Student: The target is a thiamin/hydroxymethyl pyrimidine-binding YkoF putative domain-containing protein from Candidatus Hakubella thermalkaliphila, with this sequence: MMMAQVSLYPLAQEDLNPAIEEVWKTFKERGLQYRITPMSTCVWAEEDGRVFSALEEAFARARAHGSAVMVMTVTSGGKVKALLEYL

The starting binder is a nanobody, numbered sequentially along its chain: QVQLQESGGGLVQPGGSLRLSCAASGRTENVEEHSWFRQAPGKEREFVATATIRGSVKFYADSVQGRFTVSRDNAKNTVYLQMNSLKPEDTAVYYCAIEETQDGGQTEYYWGQGTQVTVSS

Computed backbone of the complex, before any changes:
């Protein structure tokens, strides 16, 4: 099991929401488990490849709206389930 | 247990409008979001729209962005999908879904029975 905390920062854009929404759309379309938090989005899956592949697509889709920074903090292993209880 | 009842489907001409409703009943305290999905004949089920409970976030599939609007009536535990500027490619069975978070971070989807939307001239 892997968990990522993801923040997308669109750059030099009038409305930031279209780029940020690409991240959520990507997770939803791929059937990933996620939770939107005040400053980020948590995403998790049993297979690490599902998380990384989704982040790659999310960033590509977000960049179609303009330049962006994506920051990811990732963790794995048995403690992920305990961390998810805080969400 | 959560129960979902969709309504509002039907036959409409291209360019027309429909409003779908999905009433949730039973134990709803752990619901994190309401979503609409659809499945056209011979195709996989696809995401349409989501409305979160907390933060009032709404987002849409690219194919419906700007034409469909999702909204919630928290007092009635009901989510709506207003569908405008309908096209023949919007023809599908529309499903309401809710996502609950279980212990240990697992999520469970609960699905309605579906309501048919047909867009044809």
């Amino acid at each position: 099991m892997m968990m990522a905390q993801v923040s997308l920062y669109p750059l030099a854009q009038e409305d930031l929401n279209p780029a940020i929404e690409e991240v959520w759309k990507t997770f939803k379309e791929r059937g990933l488990q996620y939770r939107i938090t005040p400053m980020s989005t948590c995403v998790w899956a049993e297979e690490d490849g599902r998380v990384f592949s989704a982040l790659e697509e999310a960033f590509a889709r977000a960049r179609a709206h303009g330049s962006a920074v994506m920051v990811m903090t990732v963790t794995s292993g048995g403690k992920v389930k305990a961390l998810l209880e805080y969400l | 247990q959560v129960q979902l009842q969709e309504s509002g489907g039907g036959l409409v001409q291209p360019g027309g409008s429909l409003r779908l409703s999905c009433a949730a009943s039973g134990r709803t305290e752990n619901v994190e979001e309401h979503s609409w999905f659809r499945q056209a004949p011979g195709k996989e089920r696809e995401f349409v729209a989501t409305a979160t409970i907390r933060g009032s976030v709404k987002f849409y599939a690219d194919s419906v962005q700007g034409r469909f609007t999702v909204s919630r009536d928290n007092a009635k535990n009901t989510v709506y999908l207003q569908m405008n500027s309908l096209k023949p490619e919007d023809t599908a069975v529309y499903y309401c879904a809710i996502e609950e978070t279980q212990d240990g971070g697992q999520t469970e989807y609960y699905w309605g029975q579906g309501t048919q939307v047909t867009v044809s001239s």

How does it sit?

Tutor: It lies against a target helix and the neighboring strand. On the helix, target Lys28 forms a salt bridge with binder Glu33 and a hydrogen bond with Ser35, while binder Phe37, Phe47, Thr50 and Phe59 press against it. Phe59 also covers target Trp24 and Lys25. On the strand, target Arg35 pairs with binder Glu32 and hydrogen-bonds to Thr101. All structures and outcomes here are computed predictions, not laboratory measurements.

Student: What happens with Phe59Leu and Glu99Ser in the binder?

Tutor: Predicted binding is greatly reduced. Phe59, in CDR2, lies across target Trp24, Lys25 and Lys28, whereas Glu99 in CDR3 has no consistent partner. The variant has no reliable placement, so its new contacts are unknown. Leucine may cover that surface less well than a flat ring, but either substitution could be responsible.

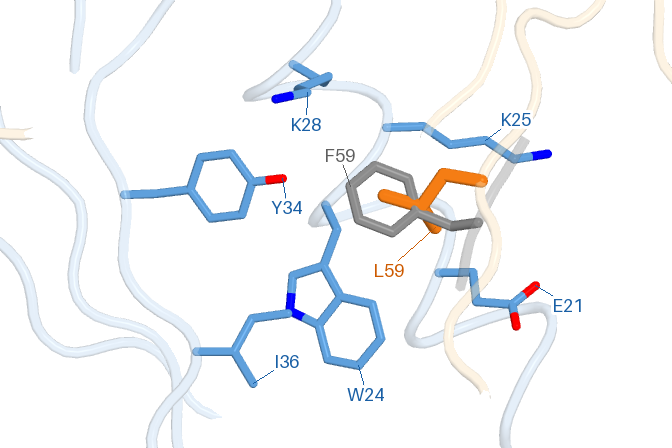
Phe59Leu near target Trp24, Lys25 and Lys28, with the old side chain gray, the new one orange and target residues blue. Each close-up shows one of several predicted models, with close polar atoms joined by dashes; the text follows the consensus of the predictions, so the two can differ.

Student: How about Phe59Tyr with Gly104Asp?

Tutor: The calculation strongly disfavors them, and the binder's position becomes uncertain. Tyrosine keeps the ring but adds a hydroxyl, which is costly to bury without a partner. Aspartate brings negative charge to a CDR3 position that only grazes target Lys81 and Glu85.

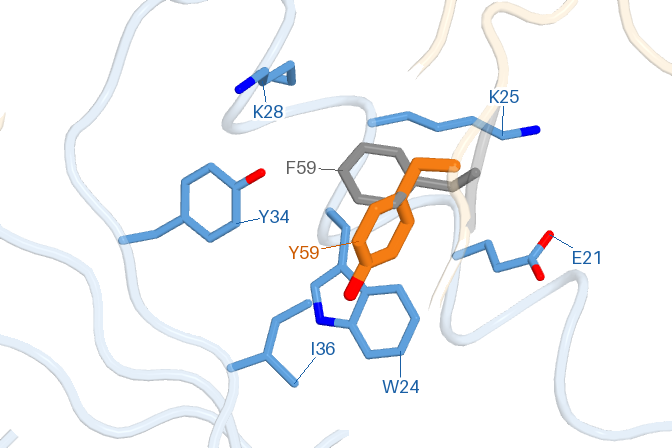
Phe59Tyr overlaid on the earlier pose, beside target Trp24, Lys25 and Lys28.

Student: And Ser35Trp with Thr101Tyr?

Tutor: Predicted affinity falls sharply. Both replace a small hydrogen-bonding side chain with a bulky aromatic one: Ser35 in CDR1 bonds to target Lys28, and Thr101 in CDR3 to target Arg35. Crowding around Lys28 is plausible, though no dependable structure emerges to confirm it.

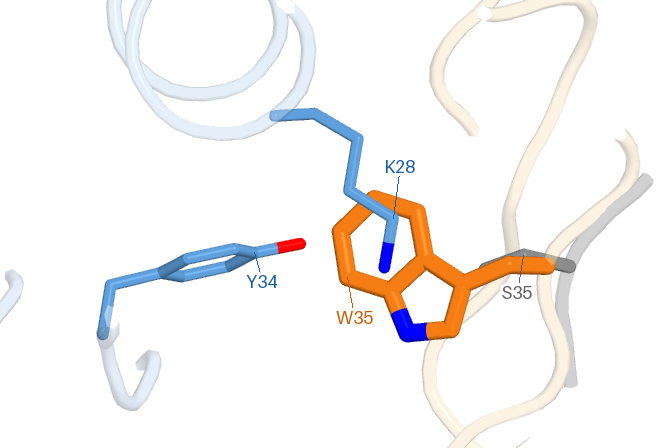
Ser35Trp superimposed on the earlier pose, with target Lys28 and Tyr34.

Student: What does Phe59Arg do alongside Tyr109Phe?

Tutor: That pair is expected to hurt badly, and it leaves the docking unresolved. Arginine would put positive charge where the ring meets target Lys25 and Lys28, inviting repulsion. Tyr109, in CDR3, only brushes Lys28 and loses its hydroxyl.

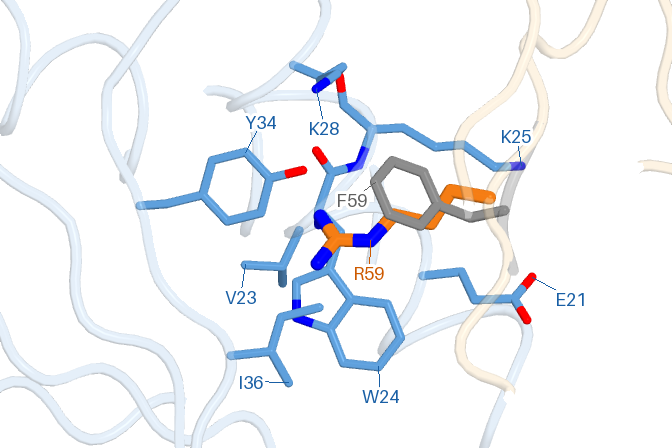
Phe59Arg placed on the earlier pose, among target Trp24, Lys25 and Lys28.

Student: Suppose Phe59Arg comes with Gln106Leu instead.

Tutor: Again predicted binding drops steeply, with no trustworthy arrangement of the chains. Gln106 in CDR3 has no regular target contact to lose, so suspicion falls on the shared arginine, although it never appears alone.

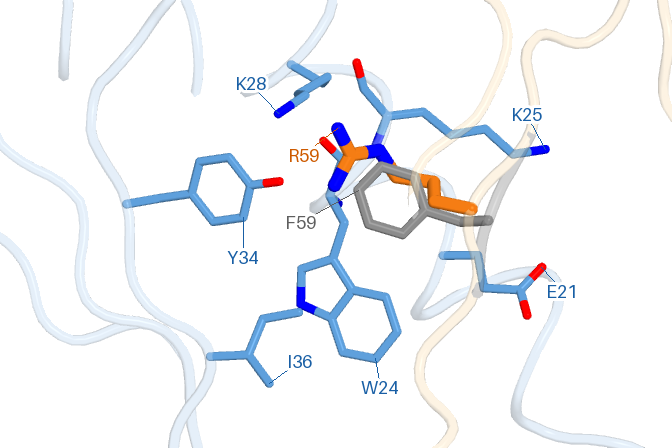
Phe59Arg overlaid on the earlier pose, near target Glu21, Trp24, Lys25 and Lys28.

Student: What about Phe59Tyr with Tyr109Trp?

Tutor: This variant is heavily disfavored by the calculation and finds no clear seat on the target. Both positions stay aromatic but grow, and both start beside target Lys28. I infer that space there may be tight, so preserving aromatic character need not preserve the fit.

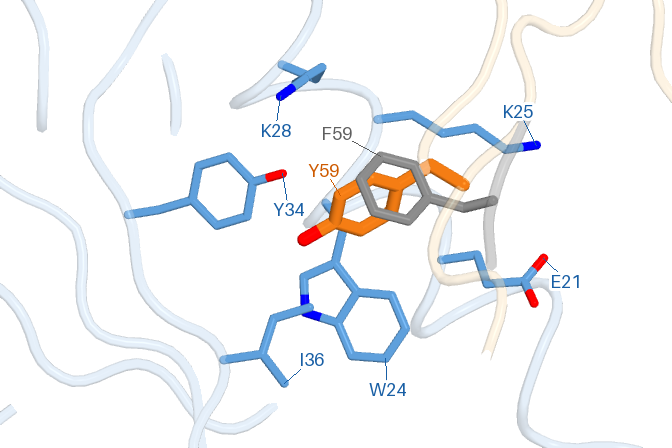
Phe59Tyr set into the earlier pose, facing target Trp24, Lys25 and Lys28.

Student: How do Thr107Asp and Tyr109Met fare?

Tutor: Predicted affinity falls a long way, and the pose becomes unreliable. These CDR3 residues begin with only glancing contacts, Thr107 with target Gln33 and Trp44, and Tyr109 with Lys28. Those contacts don't explain so large a loss, which warns against assuming that peripheral residues are free to change.

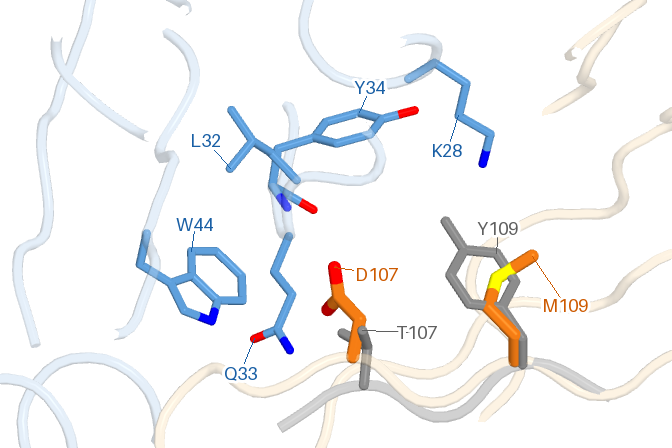
Thr107Asp and Tyr109Met overlaid on the earlier pose, with target Lys28, Gln33 and Trp44.

Student: What comes of Phe59Ile and Gly104Ser?

Tutor: They are expected to hurt considerably, with no convincing complex modelled. Isoleucine is hydrophobic, but its branched shape may not reproduce the ring's broad contact with target Trp24 and the lysines. Serine adds a small polar group near target Lys81 and Glu85.

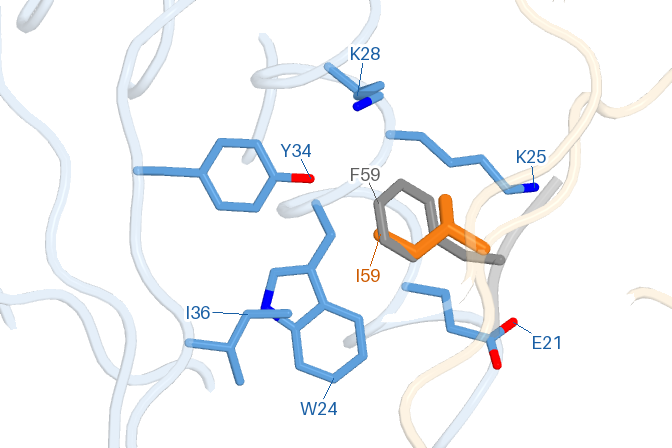
Phe59Ile beside target Trp24, Lys25 and Lys28.

Student: And Phe59Trp together with Gln106Ile?

Tutor: Predicted binding is much reduced, and the binder has no settled orientation. Gln106 lacks a stable partner, while tryptophan must fit a larger ring system against target Trp24, Lys25 and Lys28. It may simply be too big there.

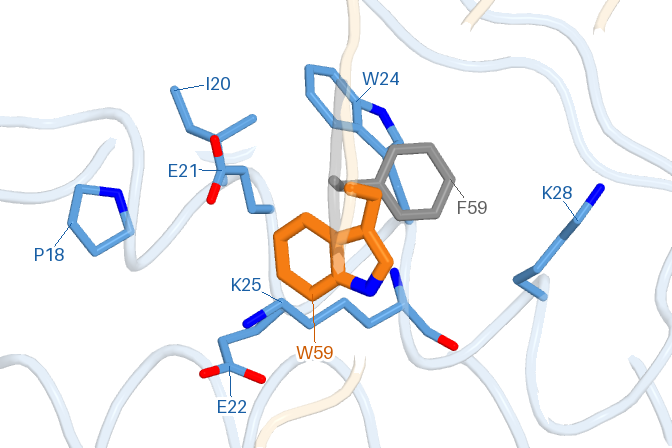
Phe59Trp superimposed on the earlier pose, near target Glu21, Trp24, Lys25 and Lys28.

Student: What if Phe59Ile is paired with Thr107Gly?

Tutor: The calculation disfavors this by a wide margin and cannot place it with confidence. The ring over the target helix is gone, and glycine may loosen CDR3 where threonine skims target Gln33 and Trp44. Across these variants, position 59 seems to need phenylalanine's particular shape and nonpolar edge, though a second substitution always clouds that inference.

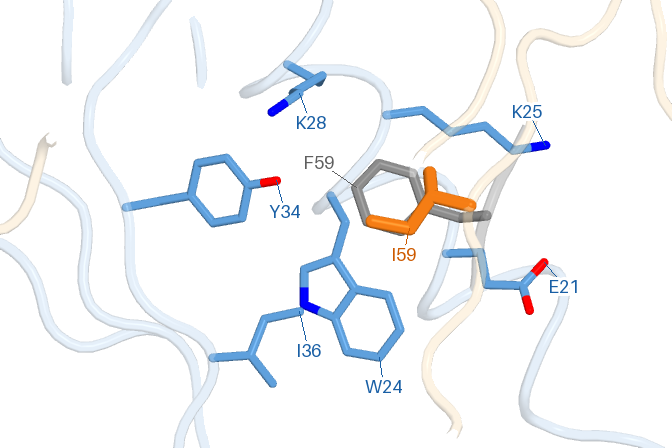
Phe59Ile on the earlier pose, with target Trp24, Lys25 and Lys28.

Student: How does the binder take Glu32Asp and Thr50Ile?

Tutor: Predicted affinity plunges, and no definite binding mode remains. Glu32 in CDR1 forms a salt bridge with target Arg35, and aspartate keeps the charge with less reach. Thr50 in CDR2 rests against target Lys28, where the larger isoleucine might intrude. Their effects cannot be separated.

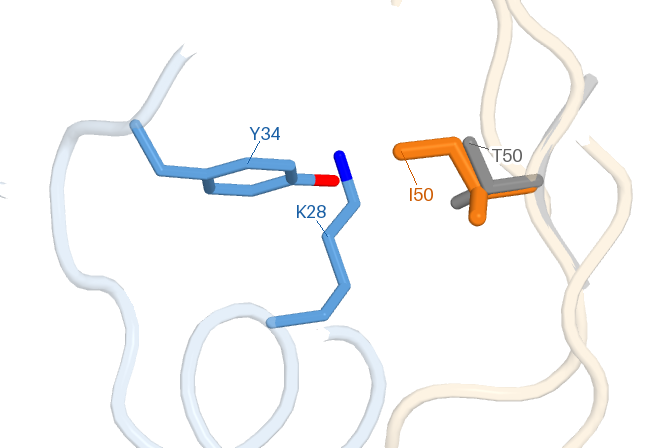
Thr50Ile overlaid on the earlier pose, next to target Lys28 and Tyr34.

Student: What about Ser35Pro with Thr52Glu?

Tutor: These are expected to hurt severely, and the modelled placement is doubtful. Proline cannot supply serine's hydrogen bond to target Lys28 and may distort the binder's backbone. Glutamate puts a charge where Thr52, in CDR2, lightly touches hydrophobic target Ile36. The starting design remains the current lead.

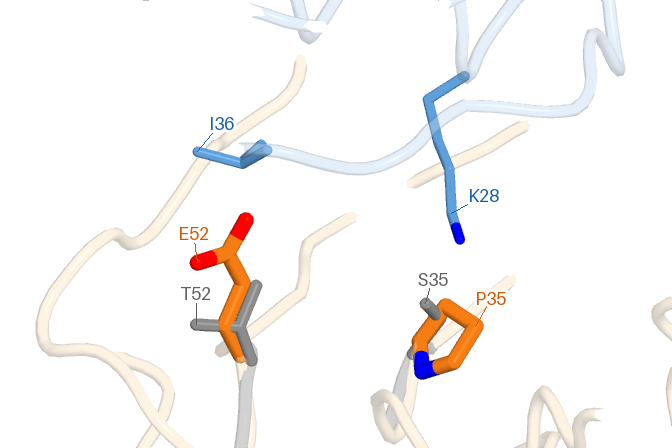
Thr52Glu and Ser35Pro set into the earlier pose, with target Lys28 and Ile36.

Student: What happens with Gly55Tyr and Thr101Arg?

Tutor: Predicted binding is improved, and this variant becomes the current lead. Gly55 in CDR2 has no lasting contact, but tyrosine lies against target Ile36, Thr37 and Pro38. Arg101 gives up threonine's hydrogen bond to target Arg35 and sits close to its like charge. Binder Glu33 also gains packing against target Tyr34. The added aromatic surface is an appealing explanation, but neither substitution is isolated.

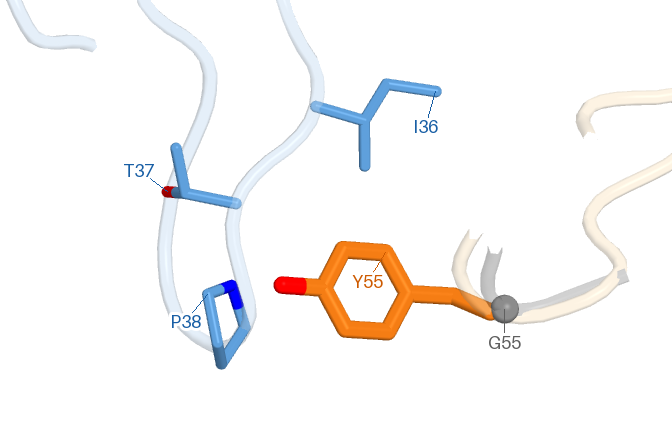
Gly55Tyr with target Ile36, Thr37 and Pro38.

Student: On that background, what do Glu32Val and Gly104Ser do?

Tutor: Predicted affinity rises, so both carry forward in the current lead. Val32 loses the salt bridge and only grazes target Arg35, while position 104 brushes target Leu84 before and after. Elsewhere, binder Arg101 gains hydrogen bonds to the backbone of target Leu84, Glu85 and Leu87, and binder Arg54 is no longer close to the like charge of Arg35. Those shifts may outweigh the lost ion pair. Gly104Ser also appears in the disfavored variant with Phe59Ile, so it evidently does not decide the outcome alone.

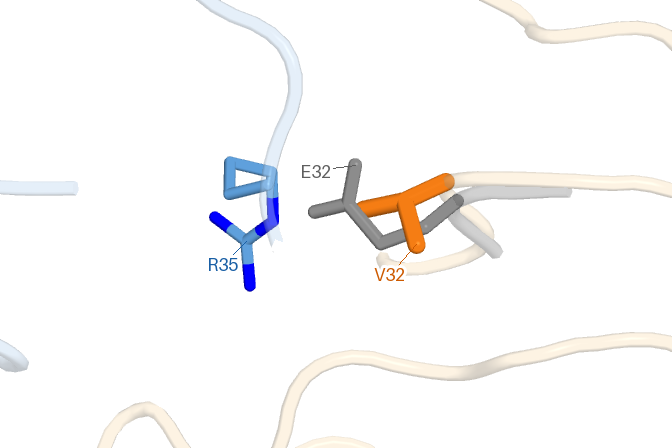
Glu32Val beside target Arg35.

Student: How do Lys58Ser and Thr107Leu compare with the current lead?

Tutor: They are disfavored by the calculation, so neither is kept. Position 58 in CDR2 makes only faint contact with target Glu21 either way. Thr107 by now hydrogen-bonds to target Gln33 through both backbone and side chain, and leucine retains only the backbone interaction. Losing the hydroxyl may account for the decline, though removing lysine's charge could contribute.

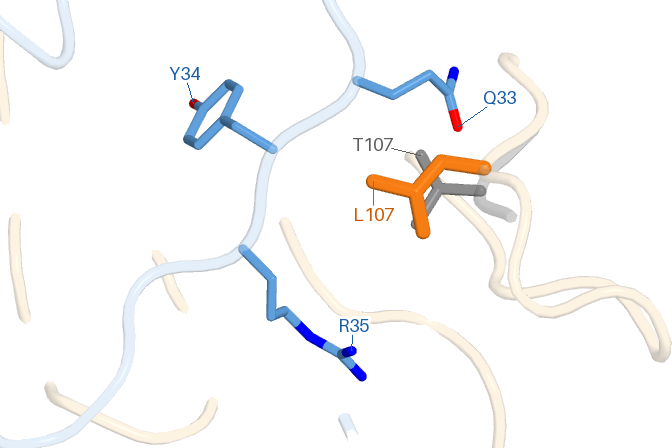
Thr107Leu near target Gln33, Tyr34 and Arg35.

Student: And Thr52Val with Val57Ile?

Tutor: The pair is expected to help, and it joins the current lead. Valine is about threonine's size but has a methyl in place of the hydroxyl, and it turns a marginal contact with target Ile36 into real packing. Nearby in CDR2, Val57 contacts both target Trp24 and Ile36, whereas Ile57 stays on Trp24 only. Together they may cover this hydrophobic patch more snugly.

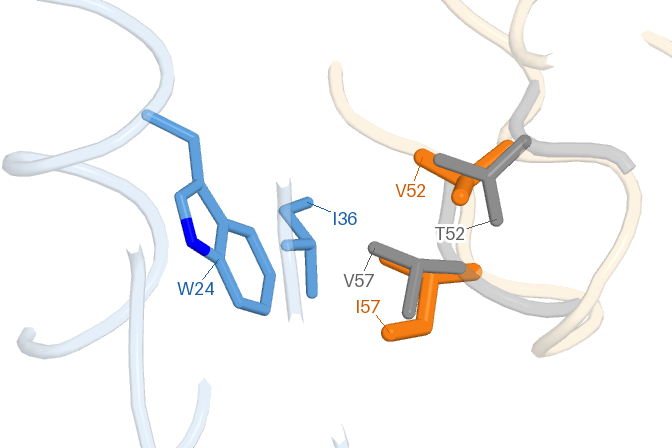
Val57Ile and Thr52Val with target Trp24 and Ile36.

Student: Which design comes out best overall?

Tutor: That one, carrying Glu32Val, Thr52Val, Gly55Tyr, Val57Ile, Thr101Arg and Gly104Ser. Its predicted binding is greatly improved over the start, although the modelled interface is only moderately certain. Its sequence is: QVQLQESGGGLVQPGGSLRLSCAASGRTENVVEHSWFRQAPGKEREFVATAVIRYSIKFYADSVQGRFTVSRDNAKNTVYLQMNSLKPEDTAVYYCAIEERQDSGQTEYYWGQGTQVTVSS

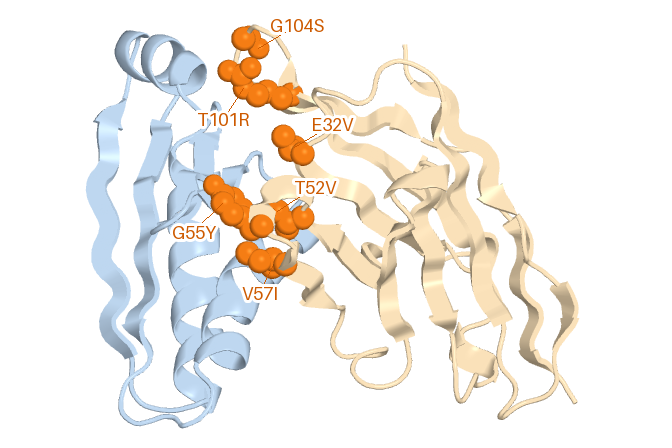
The whole final complex, with the target pale blue, the binder pale orange and side chains that differ from the start as orange spheres.

Student: So what does this target want from a binder?

Tutor: The predictions favor a close fit around target Lys28. In the final model, binder Glu33 and Glu99 meet its charge, Ser35 and Tyr109 hydrogen-bond to it, and Phe37, Phe47, Thr50 and Phe59 enclose it. Binder Asp62 pairs with target Lys25. Target Trp24 and the stretch from Ile36 to Pro38 suit hydrophobic or aromatic cover, supplied by Val52, Tyr55, Ile57 and Phe59.

CDR3 contributes polar contacts: Arg101 reaches the backbone at the target's C-terminal end, Gln106 bonds to target Trp44, and Thr107 to target Gln33 and Arg35. A salt bridge to Arg35 appears dispensable, with Val32 resting against it in the final model.

The calculations argue against replacing binder Phe59 or Tyr109, putting bulk or proline at 35, enlarging Thr50, charging position 52, or removing Thr107's hydroxyl, although each warning rests on paired substitutions. They favor preserving the residues around target Lys28 and extending nonpolar contact toward Ile36 and Pro38.